# Nanobody mutations against a HIT domain-containing protein

The target is a HIT domain-containing protein from Georgenia.

Target sequence: MTAHAGGDGDDGASDPSGAAGAASEPGISGAASNPGGPVAPSEPGGSADCLFCRIVAGAEPASIVHADDAVVAFLDAVPVNPGHVLVVPRVHASGLVDLPVDVGAAVWRVAHRIAAFMRSDPAWSEGVNLHLSDGAVADQSVGHVHLHVIPRFKDDGLRIVQDRDPARPSRDELDAVAARLSRDLTKAASSS

Starting nanobody, numbered sequentially along the chain: DVQLQESGGGLVQAGGSLRLSCAASGSTSSLFQRGWWRQAPGKEREFVARILESGKTDLADSVKGRFTISIDSAENTLALQMNRLKPEDTAVYYCFAQAHRNYWGQGTQVTVSS

This is the structural model for those sequences.
């Protein structure tokens, strides 16, 4: 799922329902190649080169749904469905490893509240996807943590495409992976 | 809709002070933040200071210790107190407010002569 901010774009001729192709090449927003001259720091904890940092600081247009000291939520400029929200931390963190855990919890709390509201009102959704991509291999298109809240409707035409046969591990293979992961998680927590 | 009107700009000697004001009118009950940005000739607009709905303030490193941002609740007026001004502070200063969208004032010129 590719995130799009509400920059000043000439998107009148393009198909706005590009969500199915959102995992393809990032061709949207030449903002990184835009304005001349040195880019000054935007705000504490932010990066002036980051589109989402510029949005949370107010340097880029956006349609804001919520803002507090740690979190800003704004509409995706190329939504899957109306009400598709991006929930982002004010501080710049490219991935979850760089994001303080308490800030990540704040992001989740805002996303959860929006999603729960949408699930309580059929005019806003009949279902909701929460989605976060971390890293280029996972199709993260903007290097600033963002959690999607995507309203869904019966027959809305959105499909997650999986072009390969899934693996079907045995119970023993699953148990071995679980043991290894559990062991590595415990070891990582001990060294922190 | 929100309308923003700046005042208080002008010419001042280096080391001097100015106080900028920004009156807000219209639908001001749902502002998530208010602040000041500035733009020097040939440069991009840059952040100066903000105050969040919670009352928390943030200032750019280049102005910390010299500038103070505040709100006069009686007059619904945002202020920027600028002390120990430097020629590098010369710019057009824009009042900014963020609600469901961003709102900008028309700007007020501040010129600091050496």
């Amino acid at each position: 799922m590719t995130a799009h901010a509400g920059g000043d774009g000439d998107d009148g001729a393009s198909d706005p329902s590009g969500a199915a192709g959102a995992a393809s090449e990032p061709g949207i927003s030449g903002a990184a190649s835009n304005p001349g001259g040195p880019v000054a720091p935007s705000e504490p904890g932010g990066s002036a080169d980051c589109l989402f940092c510029r949005i949370v600081a107010g340097a880029e247009p956006a349609s804001i749904v919520h803002a507090d000291d740690a979190v800003v939520a704004f509409l995706d400029a190329v939504p899957v469905n109306p009400g598709h929200v991006l929930v982002v931390p004010r501080v710049h963190a490219s991935g979850l490893v760089d994001l303080p855990v308490d800030v990540g919890a704040a992001v989740w709390r805002v996303a959860h509240r929006i999603a729960a509201f949408m699930r309580s009102d059929p005019a806003w959704s009949e279902g909701v996807n929460l989605h976060l991509s971390d890293g280029a291999v996972a199709d993260q298109s903007v290097g600033h943590v963002h959690l999607h809240v995507i309203p869904r409707f019966k027959d809305d035409g959105l499909r997650i495409v999986q072009d390969r046969d899934p693996a079907r591990p045995s119970r023993d293979e699953l148990d071995a992976v679980a043991a290894r992961l559990s062991r590595d998680l415990t070891k990582a927590a001990s060294s922190s | 809709d929100v309308q923003l009107q700046e005042s208080g700009g002008g010419l001042v000697q280096a080391g001097g002070s100015l106080r900028l004001s920004c009156a807000a009118s219209g639908s001001t009950s749902s502002l998530f933040q208010r602040g000041w940005w500035r733009q020097a000739p040939g440069k991009e607009r840059e952040f100066v200071a903000r105050i969040l709905e919670s009352g928390k303030t943030d200032l750019a490193d280049s102005v910390k210790g010299r500038f103070t941002i505040s709100i006069d609740s009686a007059e619904n007026t945002l202020a920027l107190q600028m002390n120990r001004l430097k020629p590098e502070d010369t710019a057009v200063y824009y009042c900014f407010a963020q609600a469901h969208r961003n709102y900008w004032g028309q700007g007020t010129q501040v010129t600091v002569s050496s």

All structures and binding effects described here are computer predictions, not measurements.

## K56R and D58A

Would the nanobody bind better or worse after K56R and D58A? Much better, according to the prediction.

In CDR2, arginine rests against target D69 as lysine did, and alanine keeps aspartate's contact with target P44. Elsewhere, binder L52 gains contact with target R90, and binder Q98 gains a hydrogen bond to the backbone of target I55. Removing a negative charge may suit this acidic patch, though neither mutation can be credited alone. This design becomes the parent sequence.

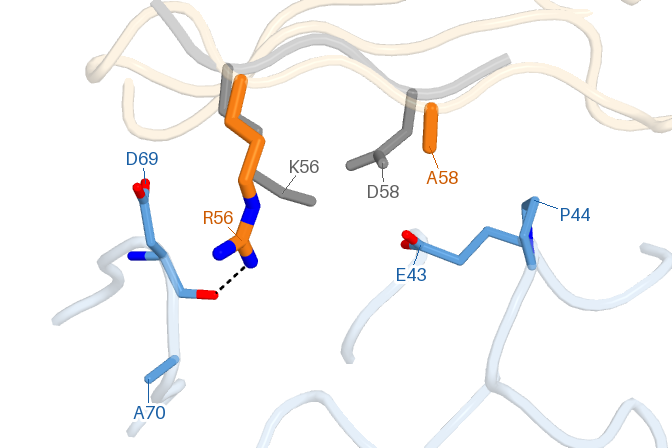
K56R and D58A, with old side chains in gray, new ones in orange, and target E43, P44, D69 and A70 in blue. Dashes in these pictures mark polar contacts in a single prediction; the text follows the consensus of the predictions, so the two can differ.

## A99E

Is the interaction with the target likely to be reinforced by A99E? No, it is predicted to be undermined.

This CDR3 position only grazes target I64, whether it holds alanine or glutamate, so the contacts do not explain the loss. Extra negative charge may be unwelcome near an acidic target. The parent sequence keeps A99.

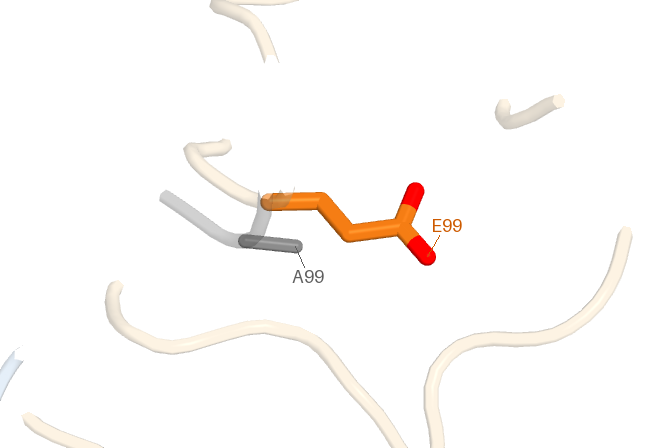
A99E, with no target residue near enough to be drawn.

## S54R

Does S54R leave binding unchanged? No, predicted binding goes down sharply.

The small CDR2 serine hydrogen-bonds to target D69. Arginine could in principle pair with that aspartate, but it finds no lasting partner, perhaps because it is too long. The nanobody shifts: its F32 picks up target V65, while its L52 and Q98 lose target R90 and I55, respectively. S54 stays.

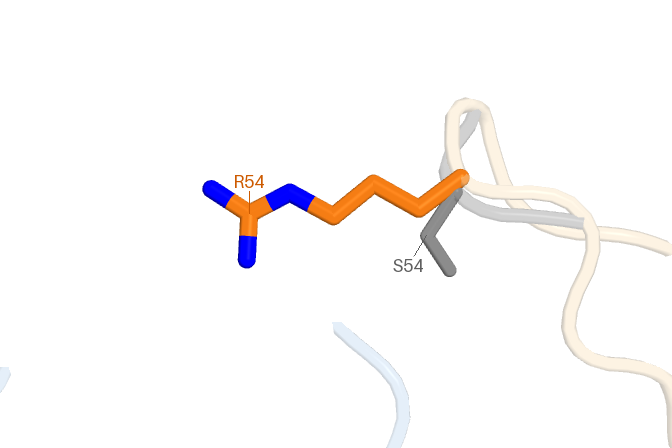
S54R, with no target residue within drawing range.

## F32Y and N102T

Are F32Y and N102T tolerated without loss of affinity? No, a great deal of predicted affinity is lost.

In the parent sequence, F32 of CDR1 lies against target I64, H66 and A67, and N102 of CDR3 hydrogen-bonds to the backbone of target G58 and E60. Tyrosine adds a hydroxyl, while threonine shortens the reach of the polar group. The design cannot be placed reliably on the target, and either mutation could be responsible. Neither is kept.

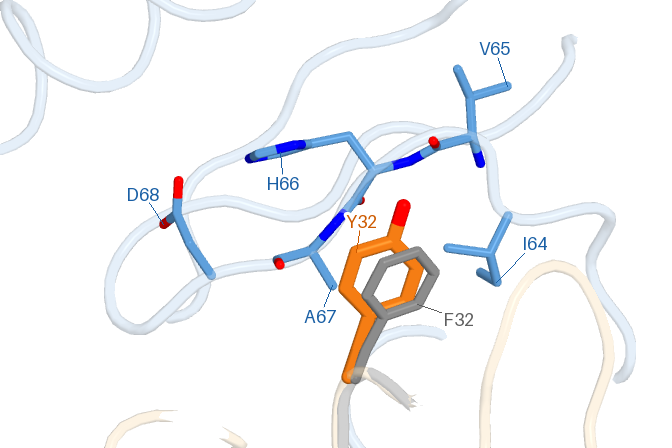
F32Y overlaid on the parent's pose, beside target I64, V65, H66, A67 and D68.

## F32I

Is F32I likely to strengthen binding? No, it is expected to weaken it greatly.

Isoleucine is still hydrophobic, but it replaces a flat ring with a shorter, branched side chain. No dependable binding arrangement emerges, which suggests that covering target I64, H66 and A67 takes the ring's size and shape as well as its greasiness. The parent sequence stands.

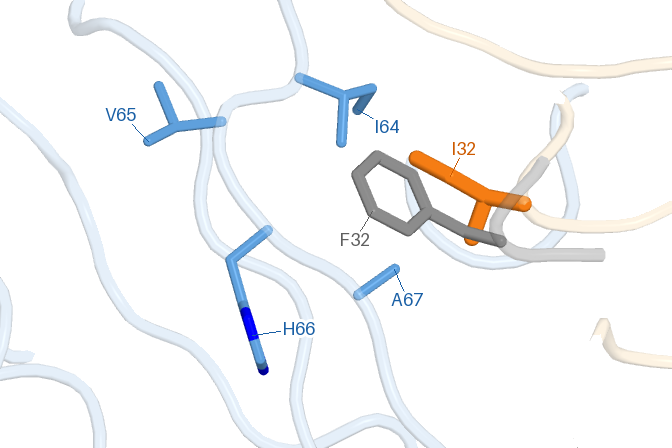
F32I beside target I64, V65, H66 and A67.

## R56K and A58E

What are R56K and A58E likely to do to binding? They are predicted to diminish it substantially.

Lysine still touches target D69, but binder position 58 trades its contact with target P44 for a negative charge close to target E43. Binder L52 and Q98 lose their links to target R90 and I55, although binder F32 gains target V65. Repulsion between the glutamates is a plausible cause and fits the earlier gain when D58 is removed, but position 56 changes in both designs too. R56 and A58 remain.

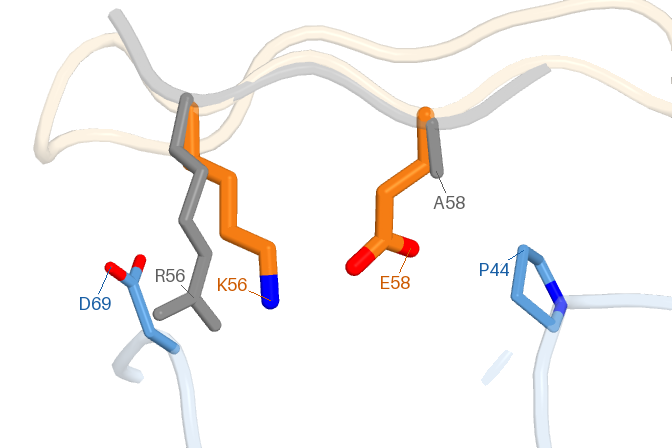
R56K and A58E with target P44 and D69.

## Q33M and L52E

Would binding be better or worse after Q33M and L52E? Far worse, as modelled.

Q33 in CDR1 hydrogen-bonds to the backbone of target V56, a role methionine is poorly equipped to fill. L52 in CDR2 sits against target D69 and R90, where a glutamate might be repelled by the former even if drawn to the latter. The new complex is too uncertain to show which change matters, and both are dropped.

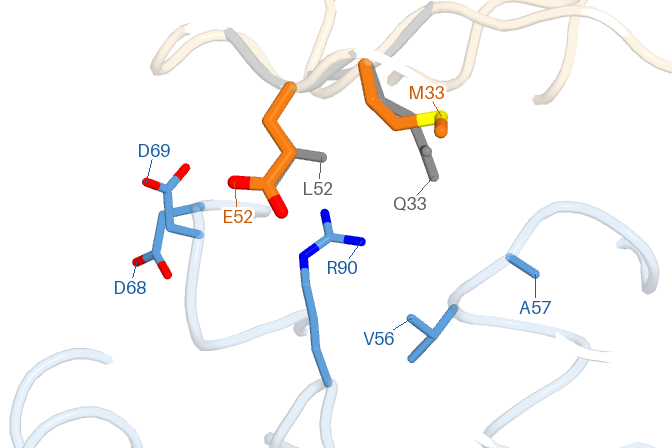
Q33M and L52E overlaid on the parent's pose, with target V56, A57, D68, D69 and R90.

## S54E

Is S54E likely to reinforce the interaction? No, the prediction has it badly undermined.

Serine's hydrogen bond to target D69 gives way to a carboxylate near a carboxylate. The nanobody moves, with its R50 forming a salt bridge to target D69, its W37 meeting target P41 and its L52 exchanging target R90 for D68. Binder Q98 loses its bond to target I55. Repulsion probably contributes, but since arginine also fares poorly, the position seems to need a small hydrogen-bonding residue. Serine is retained.

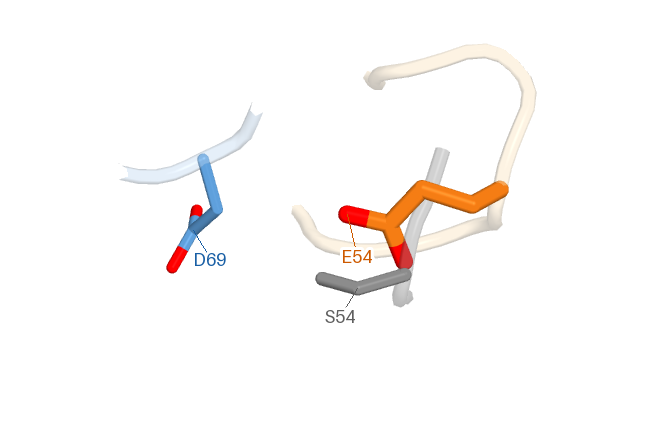
S54E next to target D69.

## Q98D

Does binding stay the same with Q98D? No, computed binding falls steeply.

Q98 in CDR3 both hydrogen-bonds to the backbone of target I55 and leans on target I64. Aspartate is shorter, is charged and has no side-chain donor for a backbone carbonyl, so it probably serves neither role well. Its own contacts cannot be read, because the nanobody's placement becomes uncertain. Q98 stays.

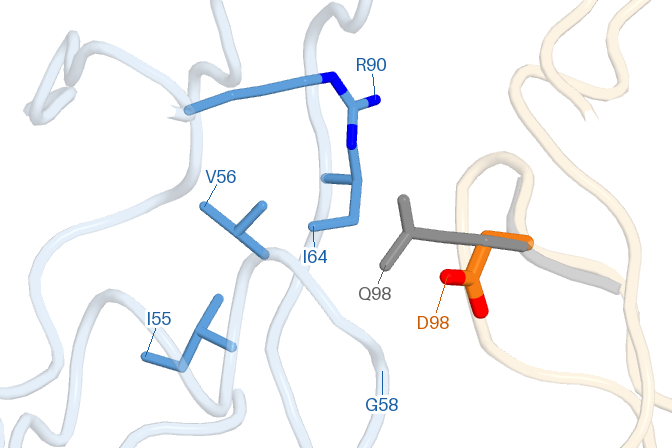
Q98D overlaid on the parent's pose, among target I55, V56, G58, I64 and R90.

## R56W and F96D

Can the nanobody take R56W and F96D without losing affinity? No, the expected loss is large.

Tryptophan removes the positive charge beside target D69. In CDR3, aspartate replaces the ring that covers target G58, putting a charge where it may be costly to bury. Either could explain why no convincing complex is found. The parent sequence is unchanged.

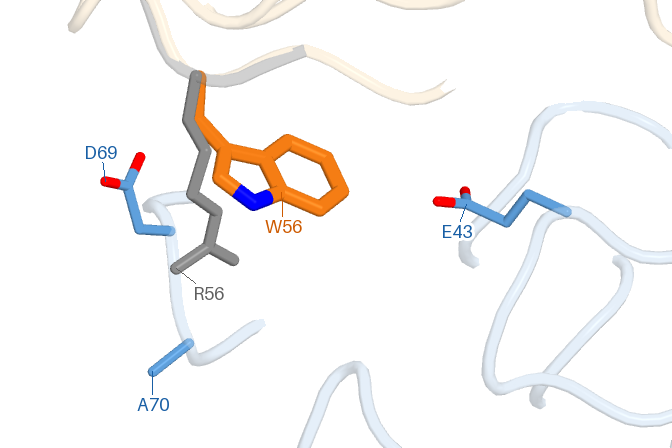
R56W overlaid on the parent's pose, near target E43, D69 and A70.

## R50K and N102H

Are R50K and N102H likely to strengthen binding? No, they are predicted to weaken it severely.

R50 in CDR2 forms a salt bridge with target E43, despite lying near the positive target R90. Lysine keeps the charge but lacks arginine's broad hydrogen-bonding head. Histidine, likewise, may not reproduce binder N102's bonds to the backbone of target G58 and E60. The design has no trustworthy pose, and the effects cannot be separated. Neither mutation carries forward.

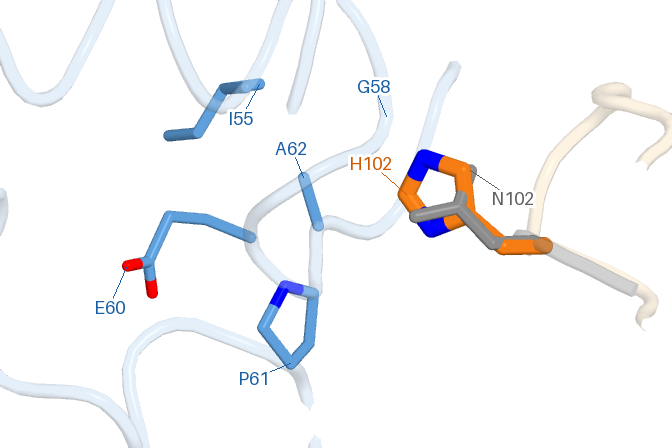
N102H overlaid on the parent's pose, with target I55, G58, E60, P61 and A62.

## R56F

What is R56F likely to do to binding? It is expected to diminish it a great deal.

An uncharged ring replaces the arginine lying against target D69, and the nanobody can no longer be positioned with confidence. Because this mutation comes alone, it suggests that a flexible, positive side chain suits the spot better than an aromatic one, consistent with the design containing R56W. Arginine is kept.

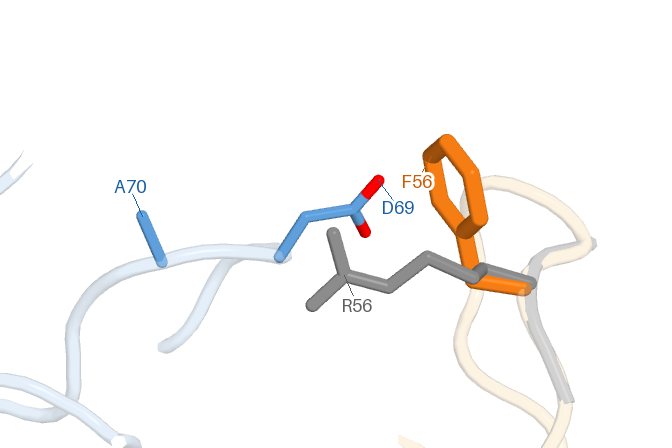
R56F overlaid on the parent's pose, beside target D69 and A70.

## F96Y

Would the nanobody bind better or worse with F96Y? Much worse, the prediction indicates.

Tyrosine lies on target G58 just as phenylalanine does, so the contacts offer no explanation. The added hydroxyl may be crowded, or buried without a partner. The parent sequence keeps F96.

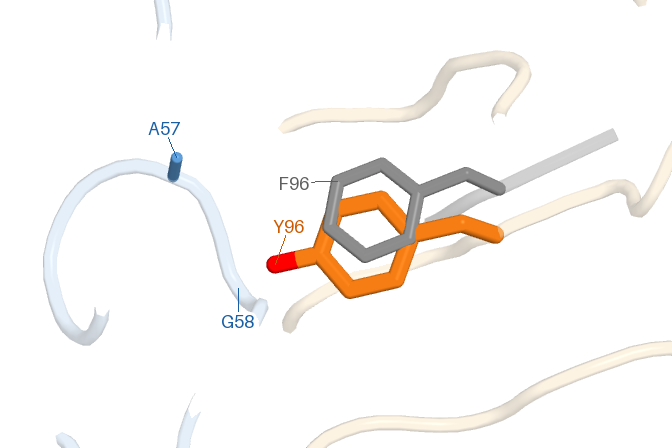
F96Y with target A57 and G58.

## F32N and L52E

Is the interaction likely to be reinforced by F32N and L52E? No, it is predicted to be heavily undermined.

Asparagine removes the ring from target I64, H66 and A67, while glutamate replaces the leucine touching target D69 and R90. No reliable pose results. Losing nonpolar contact is a reasonable explanation, in line with F32I, but L52E's own share is unknown. Both are discarded.

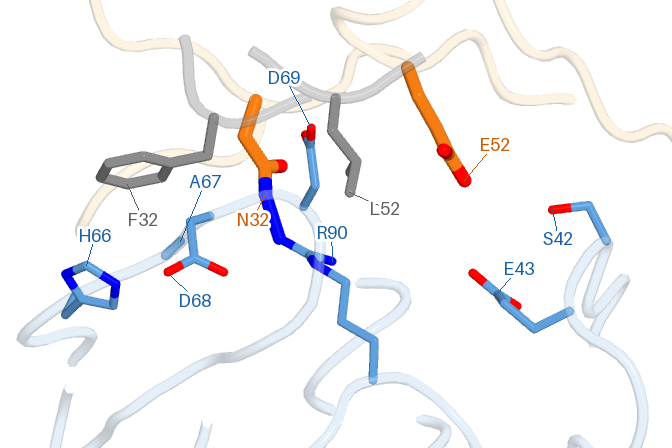
F32N and L52E with target residues including H66, A67, D69 and R90.

## E53R

Does E53R leave binding unchanged? No, predicted binding goes up.

Neither glutamate nor arginine makes a persistent target contact from this CDR2 position, so no direct interaction accounts for the gain. Its binder neighbors L52 and S54 both meet target D69, and reversing the charge may improve longer-range attraction to that acidic region. This design becomes the parent sequence.

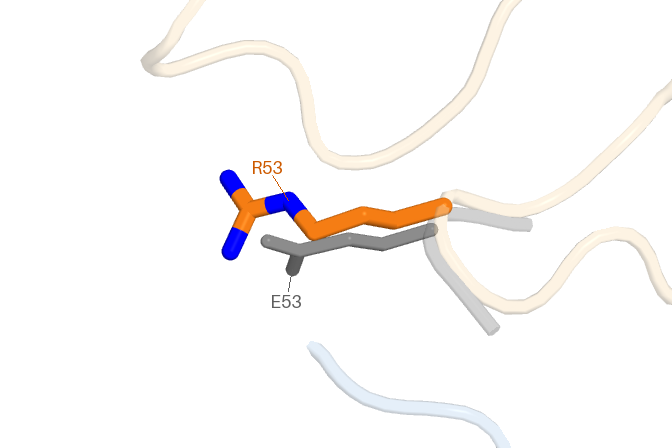
E53R, with no target residue close enough to appear.

## F32Y

Is F32Y tolerated without loss of affinity? Yes, predicted affinity is about the same.

Tyrosine preserves the ring's contacts with target I64, H66 and A67 and adds a hydrogen bond to the backbone of target V65. The pose shifts, and the new bond brings no clear net benefit. This points to N102T as the likelier problem in the earlier pairing, although that design also lacks E53R. The parent sequence keeps F32.

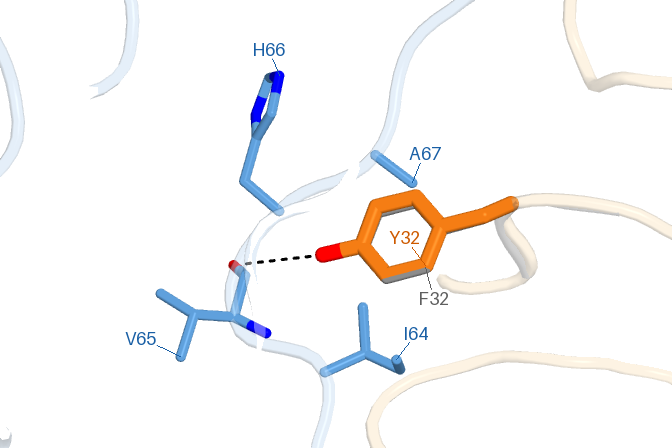
F32Y against target I64, V65, H66 and A67.

## The design with E53R, K56R and D58A

The best design overall is: DVQLQESGGGLVQAGGSLRLSCAASGSTSSLFQRGWWRQAPGKEREFVARILRSGRTALADSVKGRFTISIDSAENTLALQMNRLKPEDTAVYYCFAQAHRNYWGQGTQVTVSS

It is predicted to bind far better than the starting nanobody, with moderate confidence in the modelled interface.

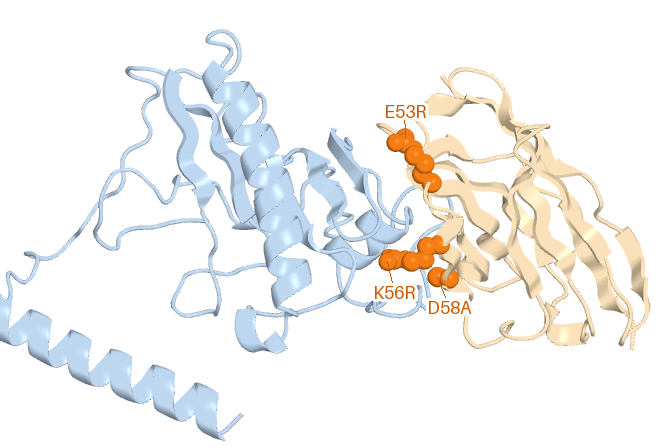
The final complex, with the target in pale blue, the nanobody in pale orange, and E53R, K56R and D58A as orange spheres.

In CDR2, facing target E43 and D69, the predictions favor more positive charge: arginine at binder positions 53 and 56, alanine at 58, and R50 retained for its salt bridge. Size appears to matter too, since position 54 prefers its small serine to either arginine or glutamate.

Along target I55 to A67, they favor an aromatic ring at binder position 32, phenylalanine at 96, and glutamine at 98 to bond with the target backbone. Binder Q33 and N102 also bond to that backbone, and binder L52 touches target D69, but the case for keeping them rests on paired mutations. Binder H100's backbone bond to target I64 and framework contacts such as those of W37 and F47 complete the interface, untested by mutation.

The predictions argue against introducing acidic residues in or beside the interface, placing an aromatic ring at binder position 56, removing the ring at 32, or adding a hydroxyl to the ring at 96.